# Shaping a minibinder for a TonB C-terminal domain-containing protein

The starting design was an 88-residue minibinder that laid a sheet, a loop and a helix against a TonB C-terminal domain-containing protein from Flavobacteriaceae. Every structure and outcome here was predicted by a model, and none was tested experimentally.

Target sequence: MKSIYILLLLLVFSSCNYFDVKKTSTEDILQEELQTFNWNEVDDYPSFEACDSSASKVDKKQCFANIVTKHITNHLENQKFVVSNDVSDTLQLTIVITEDGKASIKKIIAKDETLEELPNLTEALYNCTDSLPKIFPAIKRGQQVNTQFTLPVVISVN

Starting binder: YDGKRIRKFILKSLDDGNTLTLIVDKNPKNEDLVDVYKIYEGNDDFGFGWTLKYIIKKKDLDLFVKLVKKEFKKEYKNVEVIVEYEEQ

Modelled complex:
């Protein structure tokens, strides 16, 4: 009676191992790793120490965007640009935050007129992220991840 | 069949323009492996995106691509598929 139970248990394991090992070892591992429920979200957005850690994800996201935007606008104001014609533009800046919390600007969209009047604008923008405070990177599925945002930055030079 | 390896695989949601891009690079340490960058890009005003890196066996790339497409199509109904191959 006990020997039959042990023998039946072994037969079940052998049969499952043949088929389960093939699917479990590759397809099931990849399927679990690639599972995505919330494509347009992370578990924690990138943050600065100044942002309230108990705030909602929406509020933390907005706090991060606001600090970065203010940092950029302050940096541009300190450049003291001089123009022949008034400049009014909304820059579209794509900002990357690496998994180790390093910020950089990946892409700058501005009017051609803005770039002609402000020939040093793009260099000033690429340089401004080095002076940002420490960034805590985003978390997705328990991992620190590379993220990006597109931020509008209004510029007006008279 | 042209014998070229997939370089880039793009899934674009036609309803909202959200995209998932797989970029396939050679692994510098092991020819039997590839580096796959899985890049999500939202198409709203904030344009939120993220990138995950995977190191997988080259032989598993087709399965990886199949499963990524399956997961993306769970969320996005109308999907355009674009494939780019390596030059040469």
């Amino acid at each position: 009676m006990k020997s039959i139970y042990i023998l039946l248990l072994l037969l079940v394991f052998s049969s499952c191992n043949y088929f389960d090992v093939k699917k479990t070892s590759t397809e099931d591992i990849l399927q679990e790793e690639l599972q995505t429920f919330n494509w347009n979200e992370v578990d924690d957005y990138p943050s600065f120490e100044a942002c309230d850690s108990s705030a909602s994800k929406v509020d933390k996201k907005q706090c991060f965007a606001n600090i970065v935007t203010k940092h950029i606008t302050n940096h541009l104001e300190n450049q003291k640009f001089v123009v022949s014609n008034d400049v009014s533009d909304t820059l579209q800046l794509t900002i990357v935050i690496t998994e180790d919390g390093k910020a950089s600007i990946k892409k700058i969209i501005a009017k051609d007129e803005t770039l002609e009047e402000l020939p040093n604008l793009t260099e000033a923008l690429y340089n401004c992220t080095d002076s940002l405070p420490k960034i805590f990177p985003a978390i997705k599925r328990g991992q620190q991840v590379n993220t990006q945002f597109t931020l509008p930055v209004v510029i007006s030079v008279n | 069949y042209d014998g070229k390896r997939i370089r880039k695989f793009i899934l674009k949601s036609l309803d909202d323009g959200n995209t998932l891009t797989l970029i396939v690079d050679k692994n510098p340490k092991n020819e039997d492996l590839v580096d796959v960058y899985k890049i999500y890009e939202g198409n709203d005003d904030f344009g939120f995106g993220w990138t995950l890196k995977y190191i997988i066996k080259k032989k598993d790339l087709d399965l990886f691509v199949k499963l990524v497409k399956k997961e993306f199509k769970k969320e996005y109904k109308n999907v355009e598929v674009i494939v780019e191959y390596e030059e040469q």

The binder's fourth strand and the loop before it made backbone hydrogen bonds with target N146, Q148 and T150. Its helix lay along the target helix spanning T26 to Q35, and side chains from both its sheet and its helix surrounded target W39. Each round made substitutions in the incumbent, the best binder so far.

## The pairing strand and the helix

Round 1 tried F46L+G49L. Loop residue F46 had rested against target K61 and F149 and bonded to the backbone of T150, while G49, on the fourth strand, paired with target Q148. After these substitutions, the binder was predicted to bind far more loosely. It could no longer be placed reliably. Leucine may have crowded the strand pairing at position 49, but the effects were not separated.

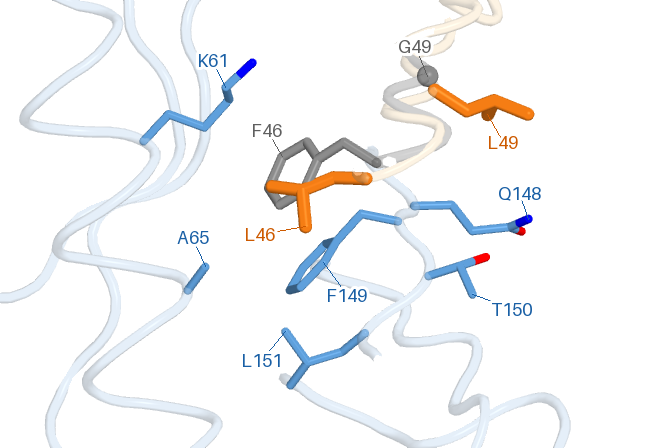
F46L+G49L near target K61, Q148, F149 and T150, with old side chains in gray, new ones in orange and target residues in blue. Dashes in these pictures mark polar contacts in a single prediction; the text counts only contacts that most of the models share.

Round 2 made L63K in the helix, where leucine had touched target T26, E27 and L30. Modeling suggested that the binder lost affinity. The lysine found no lasting partner, and binder Y54 traded its contact with target L34 for a hydrogen bond to E33. Nonpolar packing apparently mattered more here than placing a positive charge near target E27.

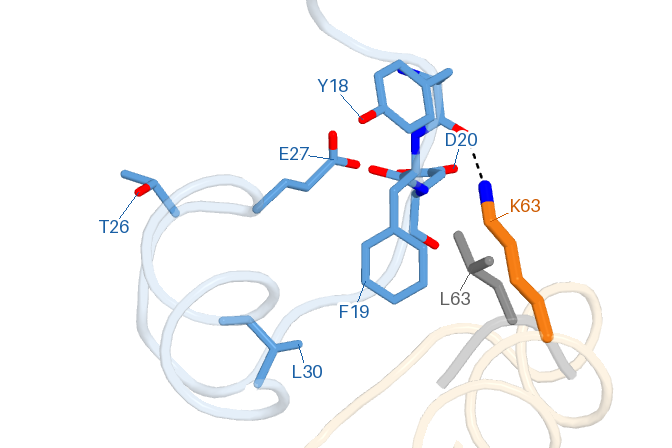
L63K beside target T26, E27 and L30.

Round 3 introduced L52D on the fourth strand, where leucine had met target V145. The variant's predicted affinity was lower than the incumbent's. Its placement was uncertain, plausibly because a carboxylate is costly to strip of water and gains little beside a valine.

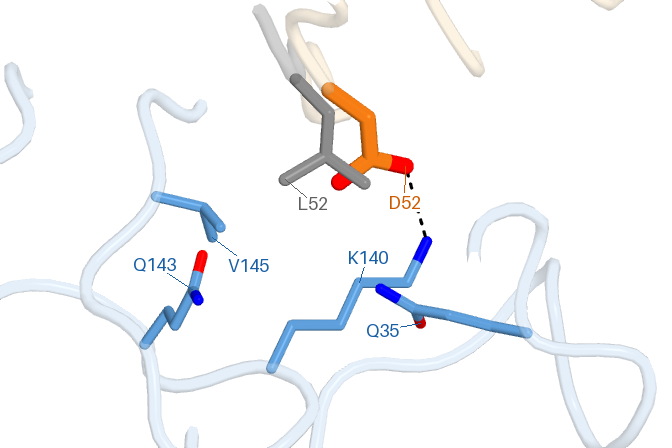
L52D with target K140, Q143 and V145.

Round 4 tested Y54M, farther along that strand, where the ring had leaned on target E33 and L34. After this substitution, the binder was expected to bind far more weakly. No dependable arrangement emerged, suggesting that a flexible methionine could not replace tyrosine's flat ring or its hydroxyl.

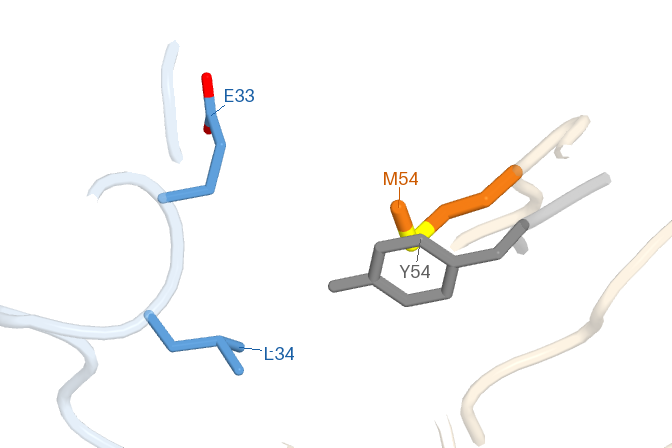
Y54M next to target E33 and L34.

## Around target W39

Round 5 combined Y40F+G49A. On the third strand, Y40 had contacted target W39 and N40, while G49 paired with target Q148. Modeling suggested that the binder retained its affinity, and the starting design remained the incumbent. Both new residues kept those contacts, although binder F48 lost target N40 and binder E71 lost its bond to target T36. The hydroxyl at position 40 seemed dispensable, and a methyl group seemed to fit at 49.

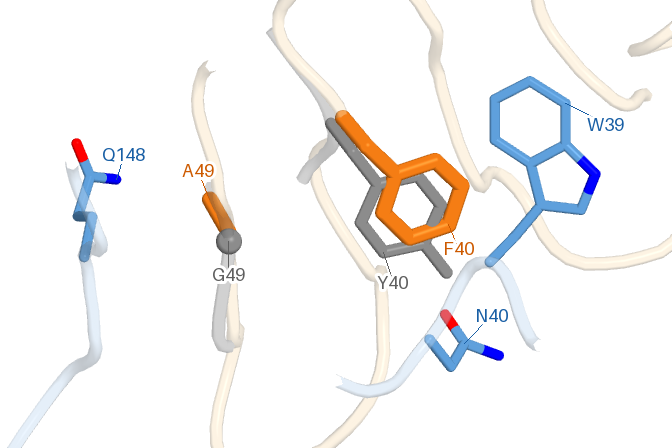
Y40F+G49A with target W39, N40 and Q148.

Round 6 made K12E+E75Q. K12, on the first strand, had no consistent contact with the target, whereas helix residue E75 lay against target W39. The variant's computed affinity was higher, and it became the incumbent. Q75 kept that packing and added hydrogen bonds to target N38 and the W39 backbone, while binder E71 gained a backbone hydrogen bond to target W39. E12 remained unengaged. An amide can donate hydrogen bonds where a carboxylate cannot, which offers a plausible explanation, though neither substitution was tested alone.

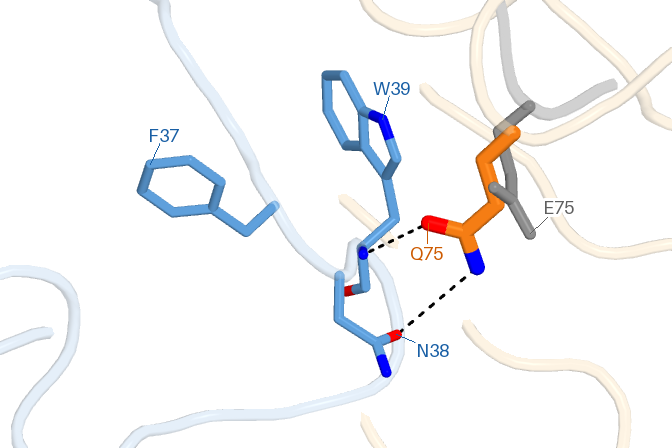
E75Q beside target F37, N38 and W39.

## The loop and its flanking strands

Round 7 tried F46L+Y54W. In the incumbent, F46 touched target K61, F149 and L151 and bonded to the T150 backbone, while Y54 met target E33 and L34. After these substitutions, predicted binding was far looser. The model could not settle on a placement, leaving no contacts to explain the loss. The larger indole may have fitted poorly against the target helix.

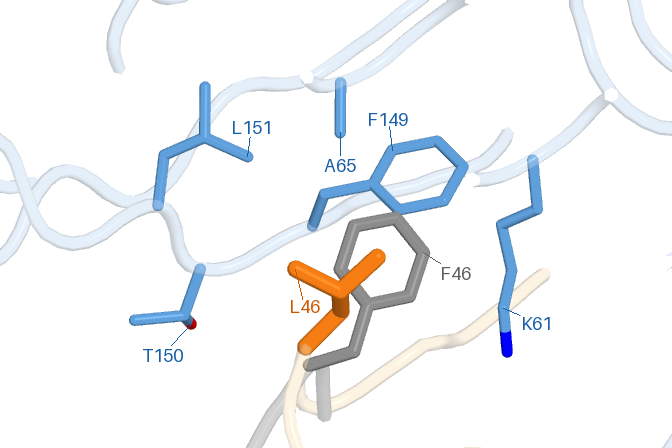
F46L near target K61, F149 and L151.

Round 8 tested F48M+G49Y. Loop residue F48 had nestled among target V42, Y45, T147 and F149, next to the pairing of G49 with target Q148. Modeling suggested a large loss of affinity. The complex became poorly defined. Losing the ring at 48, crowding the backbone at 49, or both could have been responsible.

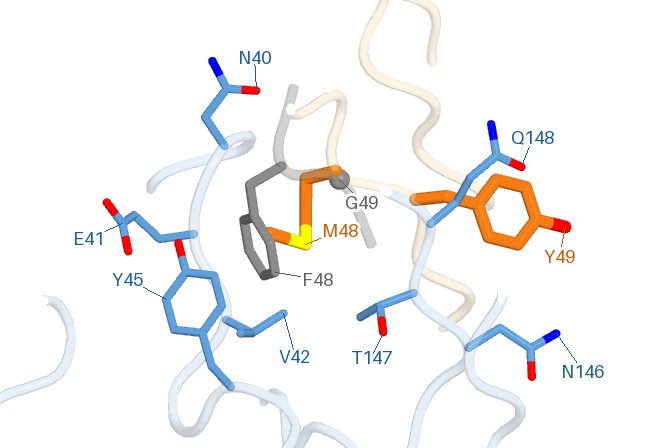
F48M+G49Y among target V42, Y45, T147 and Q148.

Round 9 made Y40H, changing the ring that lay against target W39 and N40. The variant's modeled affinity was far below the incumbent's. No trustworthy pose remained. Since phenylalanine had been tolerated in round 5, histidine was probably too small or too polar to cover the target's tryptophan.

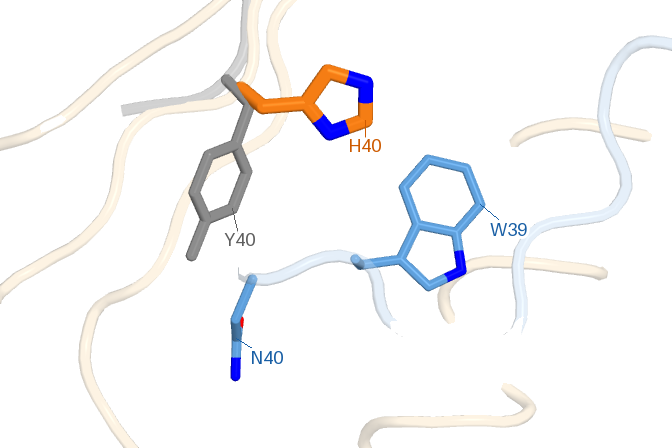
Y40H beside target W39 and N40.

Round 10 tested F46L alone, replacing the ring that met target K61, F149 and L151. After this substitution, the binder was predicted to bind more tightly, and L46 was carried forward. The leucine touched target K61, A65 and F149 and preserved the backbone bond to T150. Target K61 also gained a salt bridge with binder D44 and a contact with binder F48, so the smaller side chain may have let the loop settle around it. In hindsight, the losses in rounds 1 and 7 probably came from G49L and Y54W, alone or in combination with F46L.

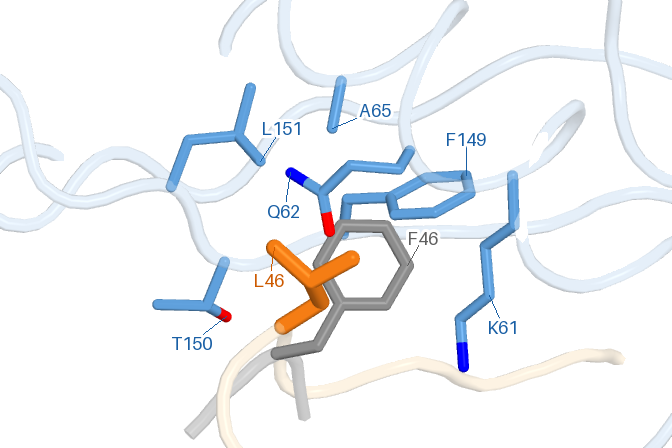
F46L with target K61, A65, F149 and T150.

## Across the sheet and helix

Round 11 introduced K38L on the third strand, where lysine had rested against target W39. Modeling suggested that the binder gained affinity, and this variant became the incumbent. The leucine only grazed target W39, but binder W50 and L52 both reached target F37. Target L34 gained contact with binder E71 while losing Y54 and F64, and binder L67 lost target E27. The benefit was perhaps indirect, with removal of a charge letting nearby nonpolar groups repack.

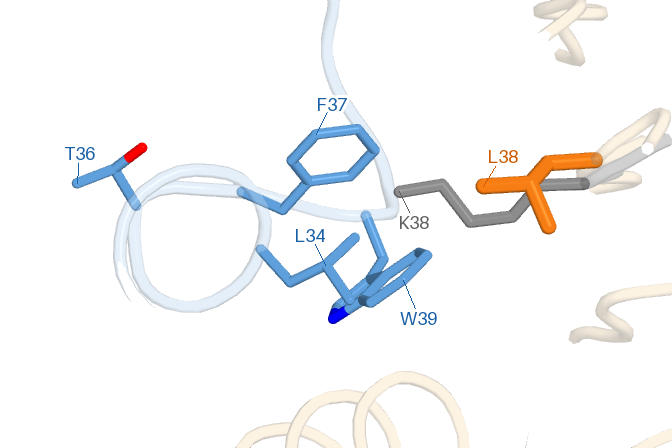
K38L near target L34, F37 and W39.

Round 12 combined G47Y+F64Y. Loop residue G47 had lightly brushed target Q148, F149 and T150, and helix residue F64 touched target L30. The variant's predicted affinity was lower than the incumbent's. Y47 lay against target T150, Y64 still met target L30, and binder Y76 reached target W39, so the contacts did not explain the decline. The loop may have needed glycine's backbone freedom, or the hydroxyl at 64 may have been awkward to bury.

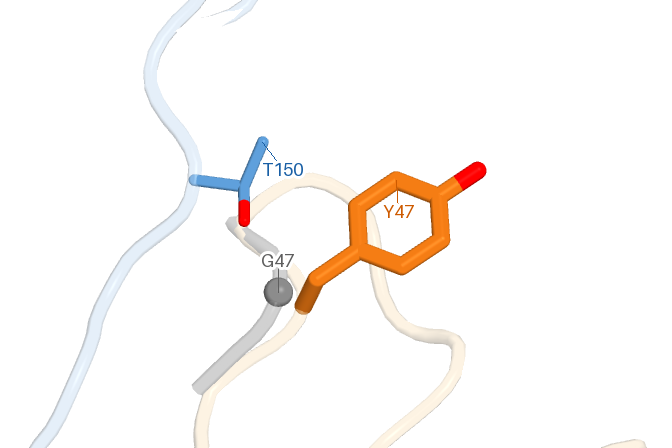
G47Y next to target T150.

Round 13 made D25L on the second strand, at a position with no persistent target partner. After this substitution, the binder was expected to bind about as before, and the incumbent stayed. Leucine also made no lasting contact, which probably explains why the change in chemistry mattered so little.

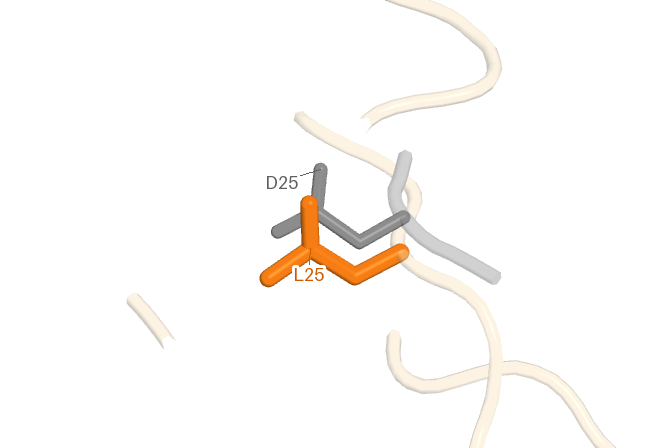
D25L, with no target residue close enough to be drawn.

## The aromatic contacts

Round 14 tested Y40F alone, at the ring touching target W39 and N40. Modeling suggested that affinity was retained, and the substitution was not adopted. Phenylalanine kept the same partners, supporting the inference that the six-membered ring mattered more than its hydroxyl.

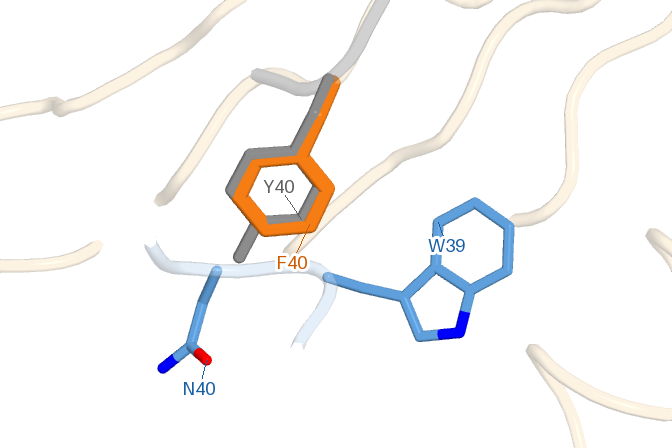
Y40F beside target W39 and N40.

Round 15 tried F48L+L67Q. F48 had contacted target E41, V42, Y45, K61, T147 and F149, while helix residue L67 met target L30 and Q31. The variant's computed affinity fell below the incumbent's. L48 kept only target E41, Y45 and F149, and Q67 shifted to target L34. Binder E71 lost its hydrogen bond to target Q31, and the salt bridge to target K61 passed from binder D44 to D45. An underfilled pocket or a more polar helix face could each have contributed.

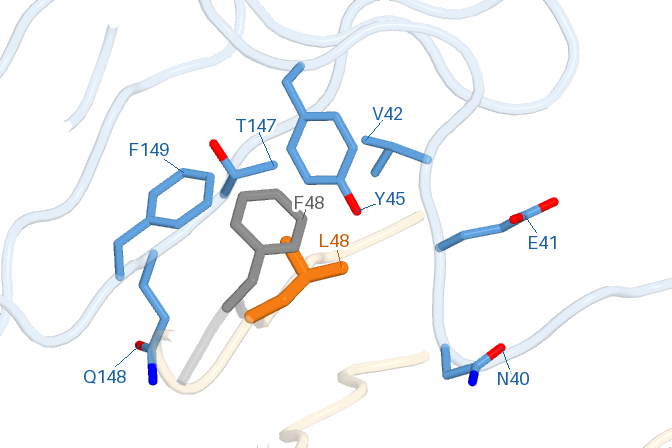
F48L among target E41, V42, Y45, T147 and F149.

Round 16 made W50Y+Q75K. On the fourth strand, W50 had touched target F37, W39, V42 and K140, while Q75 lay against target W39 and bonded to N38 and N40. Both also bonded to the target W39 backbone. After these substitutions, predicted binding was about the same, and the incumbent stayed. Y50 kept its backbone bond and its neighbors except target F37, while K75 retained only the packing against target W39. The lost hydrogen bonds carried no evident net cost, a caution against crediting them too firmly in round 6.

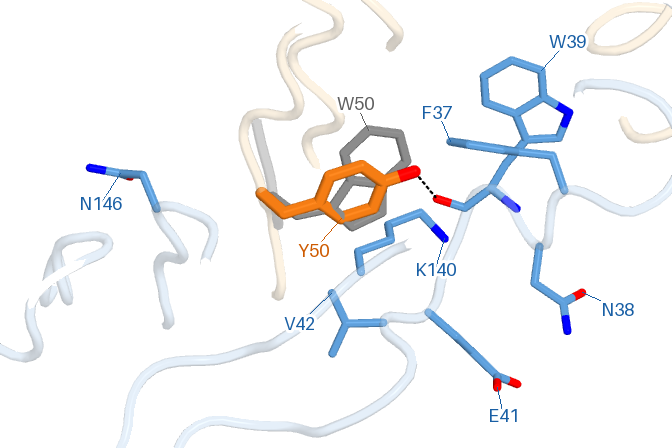
W50Y with target F37, W39, V42 and K140.

## What the target wanted

The best design carried K12E+K38L+F46L+E75Q. It was predicted to bind far better than the starting design, with a confidently modeled interface.

Final binder: YDGKRIRKFILESLDDGNTLTLIVDKNPKNEDLVDVYLIYEGNDDLGFGWTLKYIIKKKDLDLFVKLVKKEFKKQYKNVEVIVEYEEQ

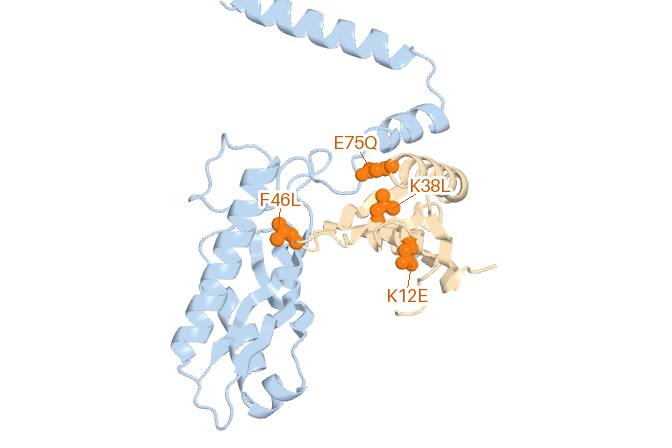
The whole final complex, with the target in pale blue, the binder in pale orange and side chains that differ from the start as orange spheres.

The predictions favored backbone pairing from binder positions 46, 49 and 51 to target T150, Q148 and N146. Around that pairing, they favored leucine at 46, D44 within reach of target K61, phenylalanine at 48, glycine or alanine at 49, and a nonpolar leucine at 52.

Near target W39, the favored binder residues were tyrosine or phenylalanine at 40, leucine at 38, and an aromatic hydrogen bond donor at 50. Glutamine at 75 suited the site but did not appear essential. Against the target helix, the models preferred binder Y54 and a nonpolar face built on L63, probably helped by F64 and L67.

The predictions argued against aspartate at 52, lysine at 63, histidine at 40 and methionine at 54. Bulky residues at 47 or 49, tryptophan at 54 and loss of the ring at 48 also looked unfavorable, although that evidence came only from paired substitutions.